# Side-chain changes in a minibinder against a NifU N-terminal domain protein

Target sequence: MNSNELIIAYSRNTPNKYRMEHPTISYVEDNRVCSDQVEVFLKIEDGKLTDFSFDGYMSIVATACVAITGEILASEQTPVDAILELDERFVFENIGDDISPRRRYASLIGLLAIKNAIRQWKGDDFREDFSDIEVEK

Starting binder, 82 residues: QSSKSESSKAALRAAKRLARLVLVRLRSGESSEEVERELIKNNGSLEHVPFYVREALSIAKSSSSDSEAISRFIEAFEARQQ

The target was a NIF system FeS cluster assembly NifU N-terminal domain-containing protein from unclassified Candidatus Gracilibacteria. The site combined its N-terminal stretch, from M1 to P15, with helical surfaces around E71 and I72 and from F92 to I95. The binder met it mainly through helix 1.

Every structure and binding effect described here was predicted by computation, not measured. Each variant was built on and compared with the reference, the best design up to that point.

## R17Y, V24A and R27Q

Three helix 1 residues changed together. R17 had rested against target N94, I95 and G96, V24 had touched target A9 and Y10, and R27 had formed a salt bridge with target E71. Predicted affinity fell sharply, and no reliable complex emerged. The lost charges or the smaller side chain at 24 could each have contributed.

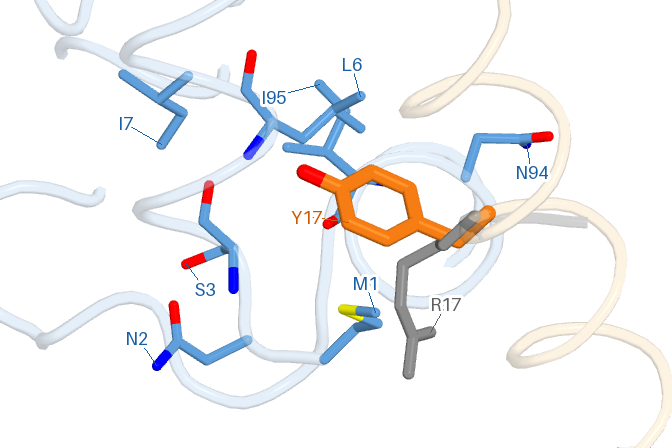
R17Y overlaid on the reference pose near target M1, N94 and I95, with the old side chain gray, the new one orange and target residues blue. Only one of the repeated predictions is pictured each time, with dashes for its possible hydrogen bonds; the text counts only contacts that most of the models share.

## R27L

This variant replaced only binder R27, the partner of target E71. It was predicted to diminish binding greatly, and the binder's placement became uncertain. Leucine cannot pair with a carboxylate, so the salt bridge was probably an important anchor.

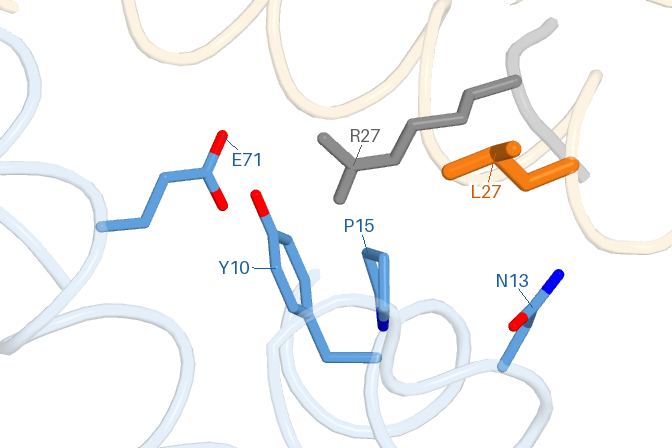
R27L with target Y10, N13, P15 and E71.

## R13H, R20F and V24W

Rings replaced binder R13, R20 and V24, which had touched target E93, I72 and the A9–Y10 pair, respectively. Predicted affinity dropped steeply, with no dependable pose. Crowding and the removal of positive charge beside an acidic surface were both plausible causes.

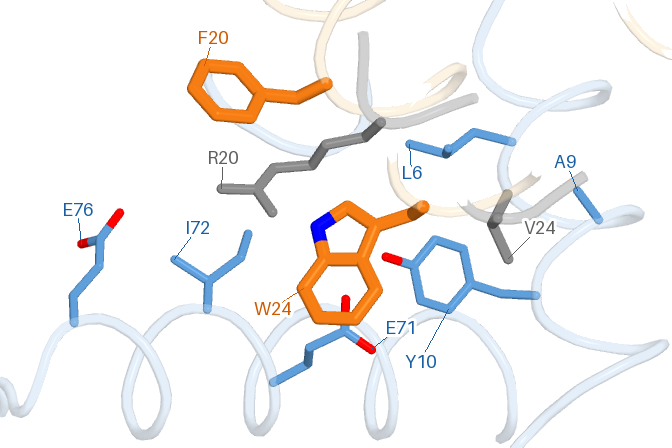
V24W and R20F overlaid on the reference pose near target A9, Y10, E71 and I72.

## N43K

In helix 2, binder N43 had lain against target M1. Lysine left predicted affinity about the same. K43 made a backbone-to-backbone hydrogen bond with M1, a contact that does not require lysine's side chain. The starting design remained the reference.

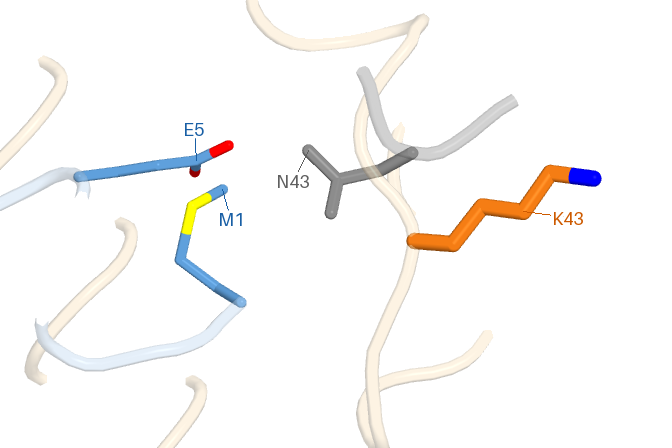
N43K with target M1 and E5.

## D66Q

Binder D66, in helix 4, had placed its negative charge close to target E71. Glutamine was predicted to boost binding, and this variant became the reference. Q66 hydrogen-bonded to E71, while binder R27 gained a hydrogen bond to target N13. The neutral amide probably helped by turning a repulsion into a favorable polar contact.

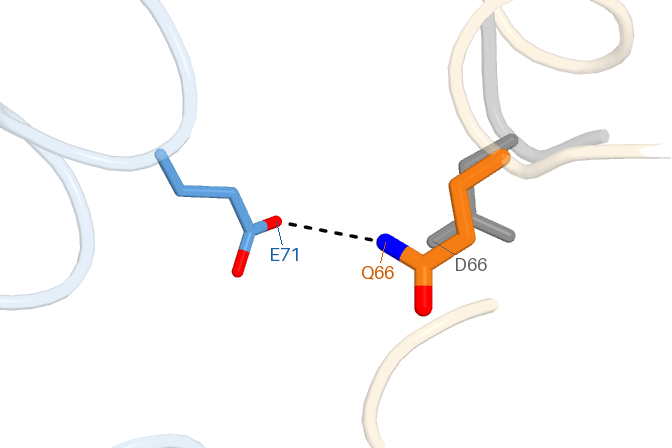
D66Q with target E71.

## S67T

The neighboring binder residue, S67, had only grazed target S75. With threonine, predicted affinity fell a long way and the complex could not be modelled with confidence. So slight a contact hardly explained this, although threonine's branched side chain may have fitted the helix or the available space poorly.

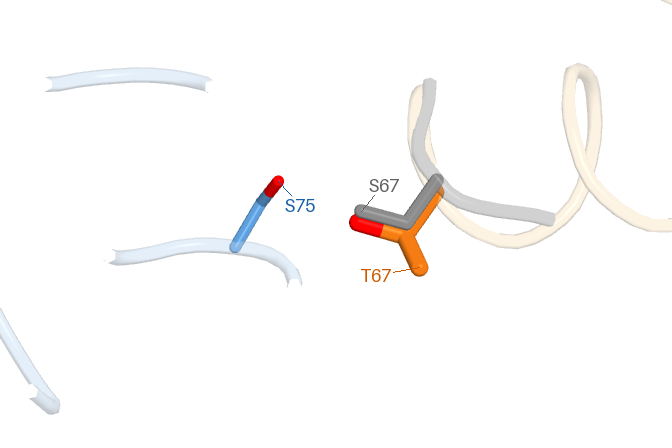
S67T overlaid on the reference pose beside target S75.

## V24I

Isoleucine added one carbon to binder V24, which had sat against target A9 and Y10. The change was predicted to diminish binding severely.

I24 kept those contacts and reached target N13 and P15. Binder K16 gained a salt bridge to target E76, and binder S28 a hydrogen bond to target N13. However, binder R27 lost its contacts with N13 and P15 and its salt bridge to E71. The extra branched bulk may have displaced R27, at a cost the new contacts did not repay.

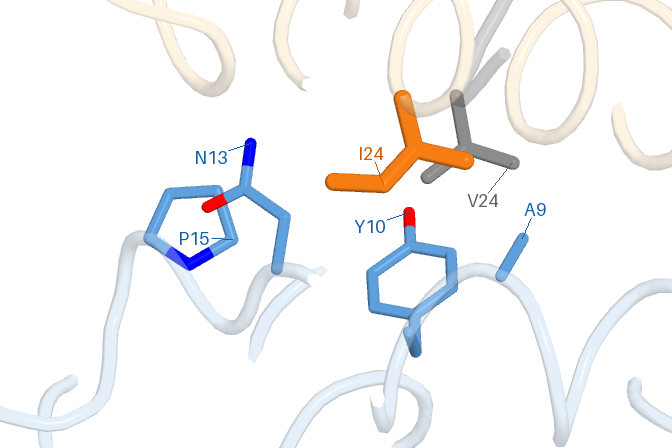
V24I with target A9, Y10, N13 and P15.

## V24H

The same binder valine, beside target A9 and Y10, next became histidine. Predicted affinity rose, and V24H joined D66Q in the reference.

H24 packed against target A9, Y10 and N13 and hydrogen-bonded to the backbone of A9 and N13. Binder R13 gained a salt bridge to target D97, and binder R17 shifted from target N94 toward M1 and S3. Binder R27 again left N13 and P15, but kept its bridge to E71. A flat, polar ring apparently suited this spot because it could both pack and satisfy backbone groups.

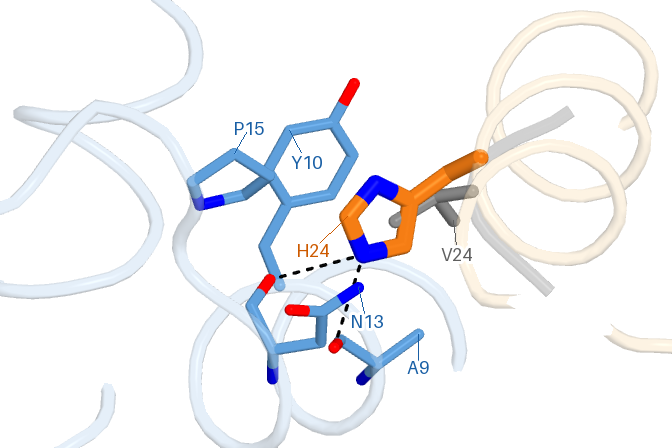
V24H with target A9, Y10, N13 and P15.

## R13Y

Binder R13 had touched target F92 and E93 and paired with D97. Tyrosine made no appreciable difference to predicted affinity and was not kept. Y13 lay against E93 and hydrogen-bonded to it. Binder R17 moved toward target F92 and N94, and binder R20 formed a salt bridge with target E71. These contacts may have offset the lost D97 pairing.

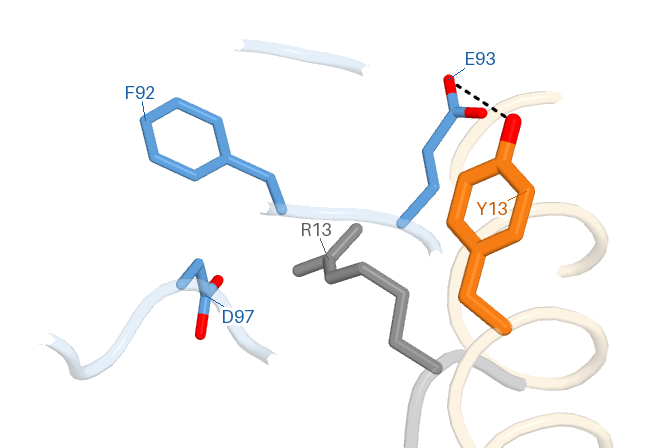
R13Y with target F92, E93 and D97.

## R13L, L18Q and S28I

Before these changes, binder R13 had paired with target D97, L18 had touched target M1, and S28 had hydrogen-bonded to target N13. Together they were predicted to diminish binding.

L13 contacted target N94 and G96, Q18 stayed on M1, and I28 packed against N13 and P15. Hydrogen bonds from binder R27 to target Y10 and binder N43 to target E5 also disappeared. Lost polar contacts may have outweighed gains such as a bridge from binder R20 to target E71, but no single change could be blamed.

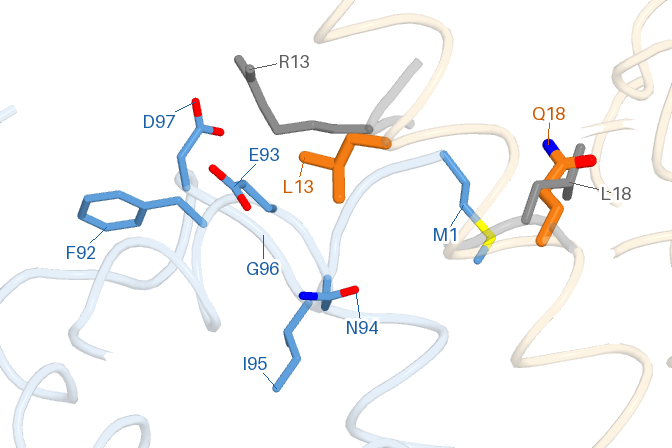
R13L and L18Q with target M1, E93, N94, G96 and D97.

## L39E

Binder L39, in helix 2, had made only marginal contact with target E5. Glutamate sent predicted affinity far down. E39 brought a negative charge close to E5, and more distant contacts, including the bridge from binder R13 to target D97, were lost. Repulsion was the likely cause, the reverse of what D66Q had achieved.

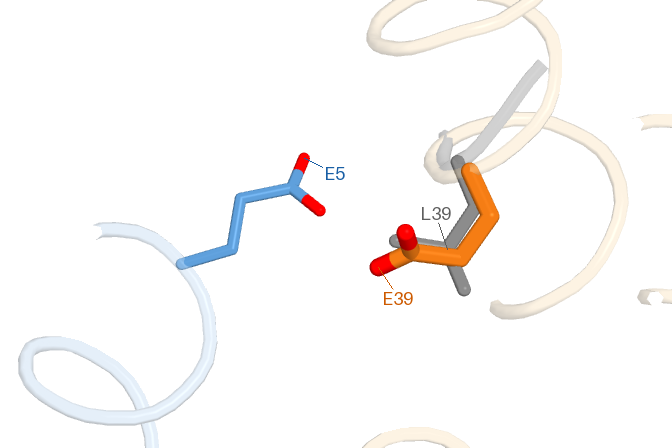
L39E with target E5.

## R20V, H24L and L39K

Binder R20 had lain across target L6, Y10 and I72, H24 had bonded to the backbone of target A9 and N13, and L39 had brushed target E5. The combination was predicted to diminish binding drastically and gave no trustworthy pose. Valine lacks arginine's reach and leucine lacks histidine's polar atoms, so either may have mattered. Lysine's own effect could not be separated.

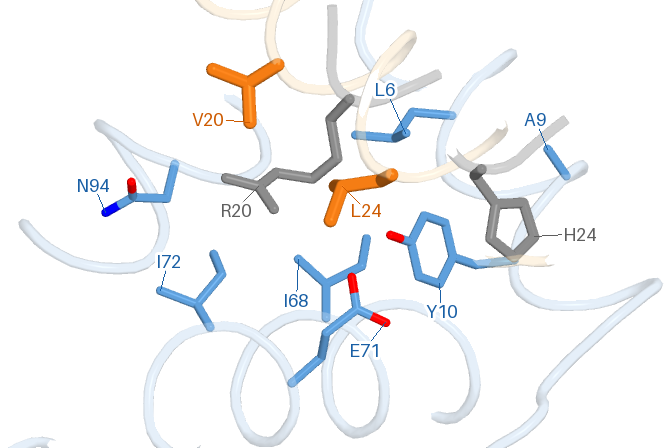
H24L and R20V overlaid on the reference pose near target L6, A9, Y10 and I72.

## N43F

By this stage, binder N43 was hydrogen-bonded to target E5. Phenylalanine caused a large fall in predicted affinity, leaving the binding mode unresolved. Since lysine had been tolerated in the starting design, the trouble was probably a rigid, nonpolar ring beside a carboxylate, more than the loss of asparagine itself.

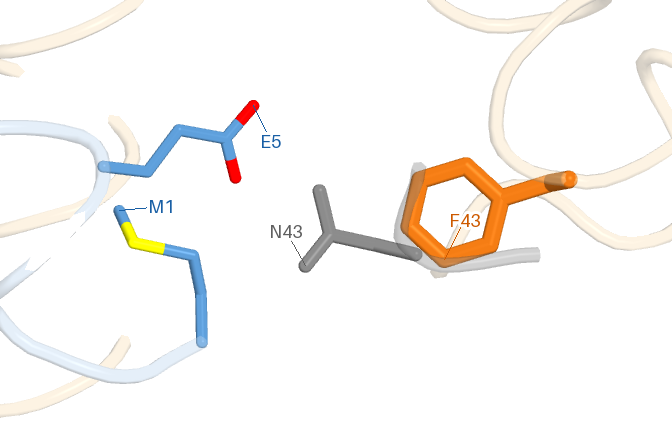
N43F overlaid on the reference pose near target M1 and E5.

## S62T

Binder S62, in helix 3, had no persistent contact with the target. Predicted affinity held steady with threonine, and the reference was retained. T62 made no lasting contact either. The bridge from binder R13 to target D97 disappeared, again suggesting that it was dispensable.

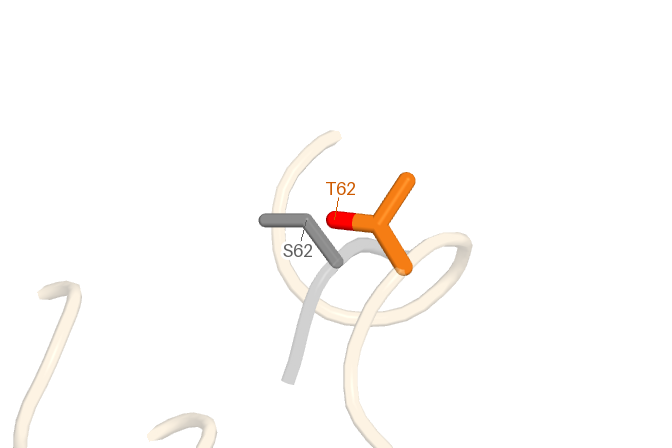
Close-up of S62T, with no target residue near enough to be drawn.

## S28T, L39V and S67A

Binder S28 had hydrogen-bonded to target N13, L39 had skimmed target E5, and S67 had lightly touched target S75 and E76. This trio was predicted to boost binding and became the new reference.

T28 packed against N13 and P15, A67 settled onto S75, and V39 remained at the margin of E5. Binder R20 gained a salt bridge to target E71, while binder R27 lost its hydrogen bond to target Y10. Closer packing and the added charge pair may have helped, but none of the three changes was tested alone.

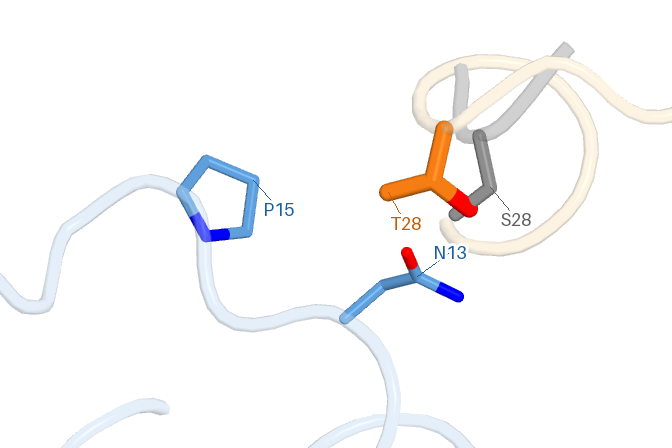
S28T with target N13 and P15.

## A11R

Binder A11, though in helix 1, had made no consistent target contact. Arginine left predicted affinity essentially unchanged and was not carried forward. R11 found no steady partner, suggesting that positive charge offered little unless it could reach the target.

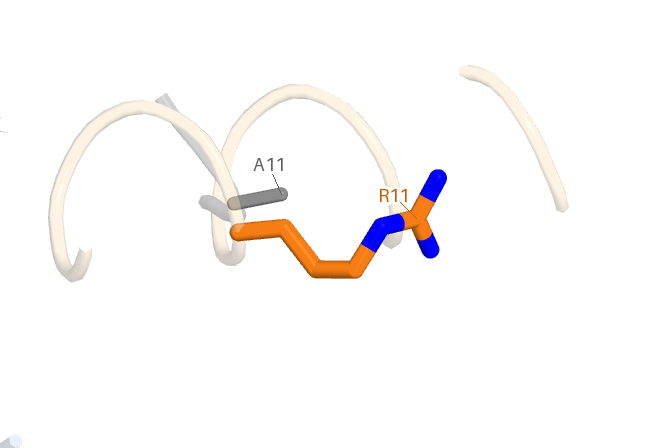
Close-up of A11R, with no target residue near enough to be drawn.

## The final design

The best design overall carried V24H, S28T, L39V, D66Q and S67A. Its predicted affinity was far above that of the start, and its interface was modelled with confidence.

Final binder: QSSKSESSKAALRAAKRLARLVLHRLRTGESSEEVEREVIKNNGSLEHVPFYVREALSIAKSSSSQAEAISRFIEAFEARQQ

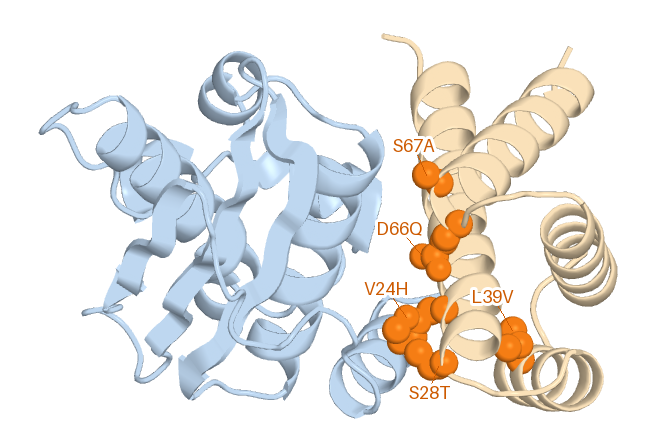
The final complex, with the target pale blue, the binder pale orange and side chains that differ from the start shown as orange spheres.

## What this target wants from a binder

The predictions favored a helix 1 that combined packing with well-placed positive charge. Binder L18 and L21 covered target M1, with L21 also reaching E5 and L6, while the long side chains of binder R17 and R20 lay against target L6, I95, Y10 and I72. Binder R20 and R27 paired with target E71, and binder R25 with target E5. Of these, R27 had the clearest support from a single change. Position 13 was more forgiving, accepting arginine or tyrosine beside target E93.

Polar partners were favored at specific points: histidine at binder position 24 for the backbone of target A9 and N13, glutamine at 66 for E71, and asparagine or lysine at 43 near M1 and E5. Threonine at 28, valine at 39 and alanine at 67 were supported only as a set.

The predictions argued against acidic side chains at binder positions 39 and 66, which faced target glutamates. They also disfavored leucine at 27, isoleucine at 24, phenylalanine at 43 and threonine at 67.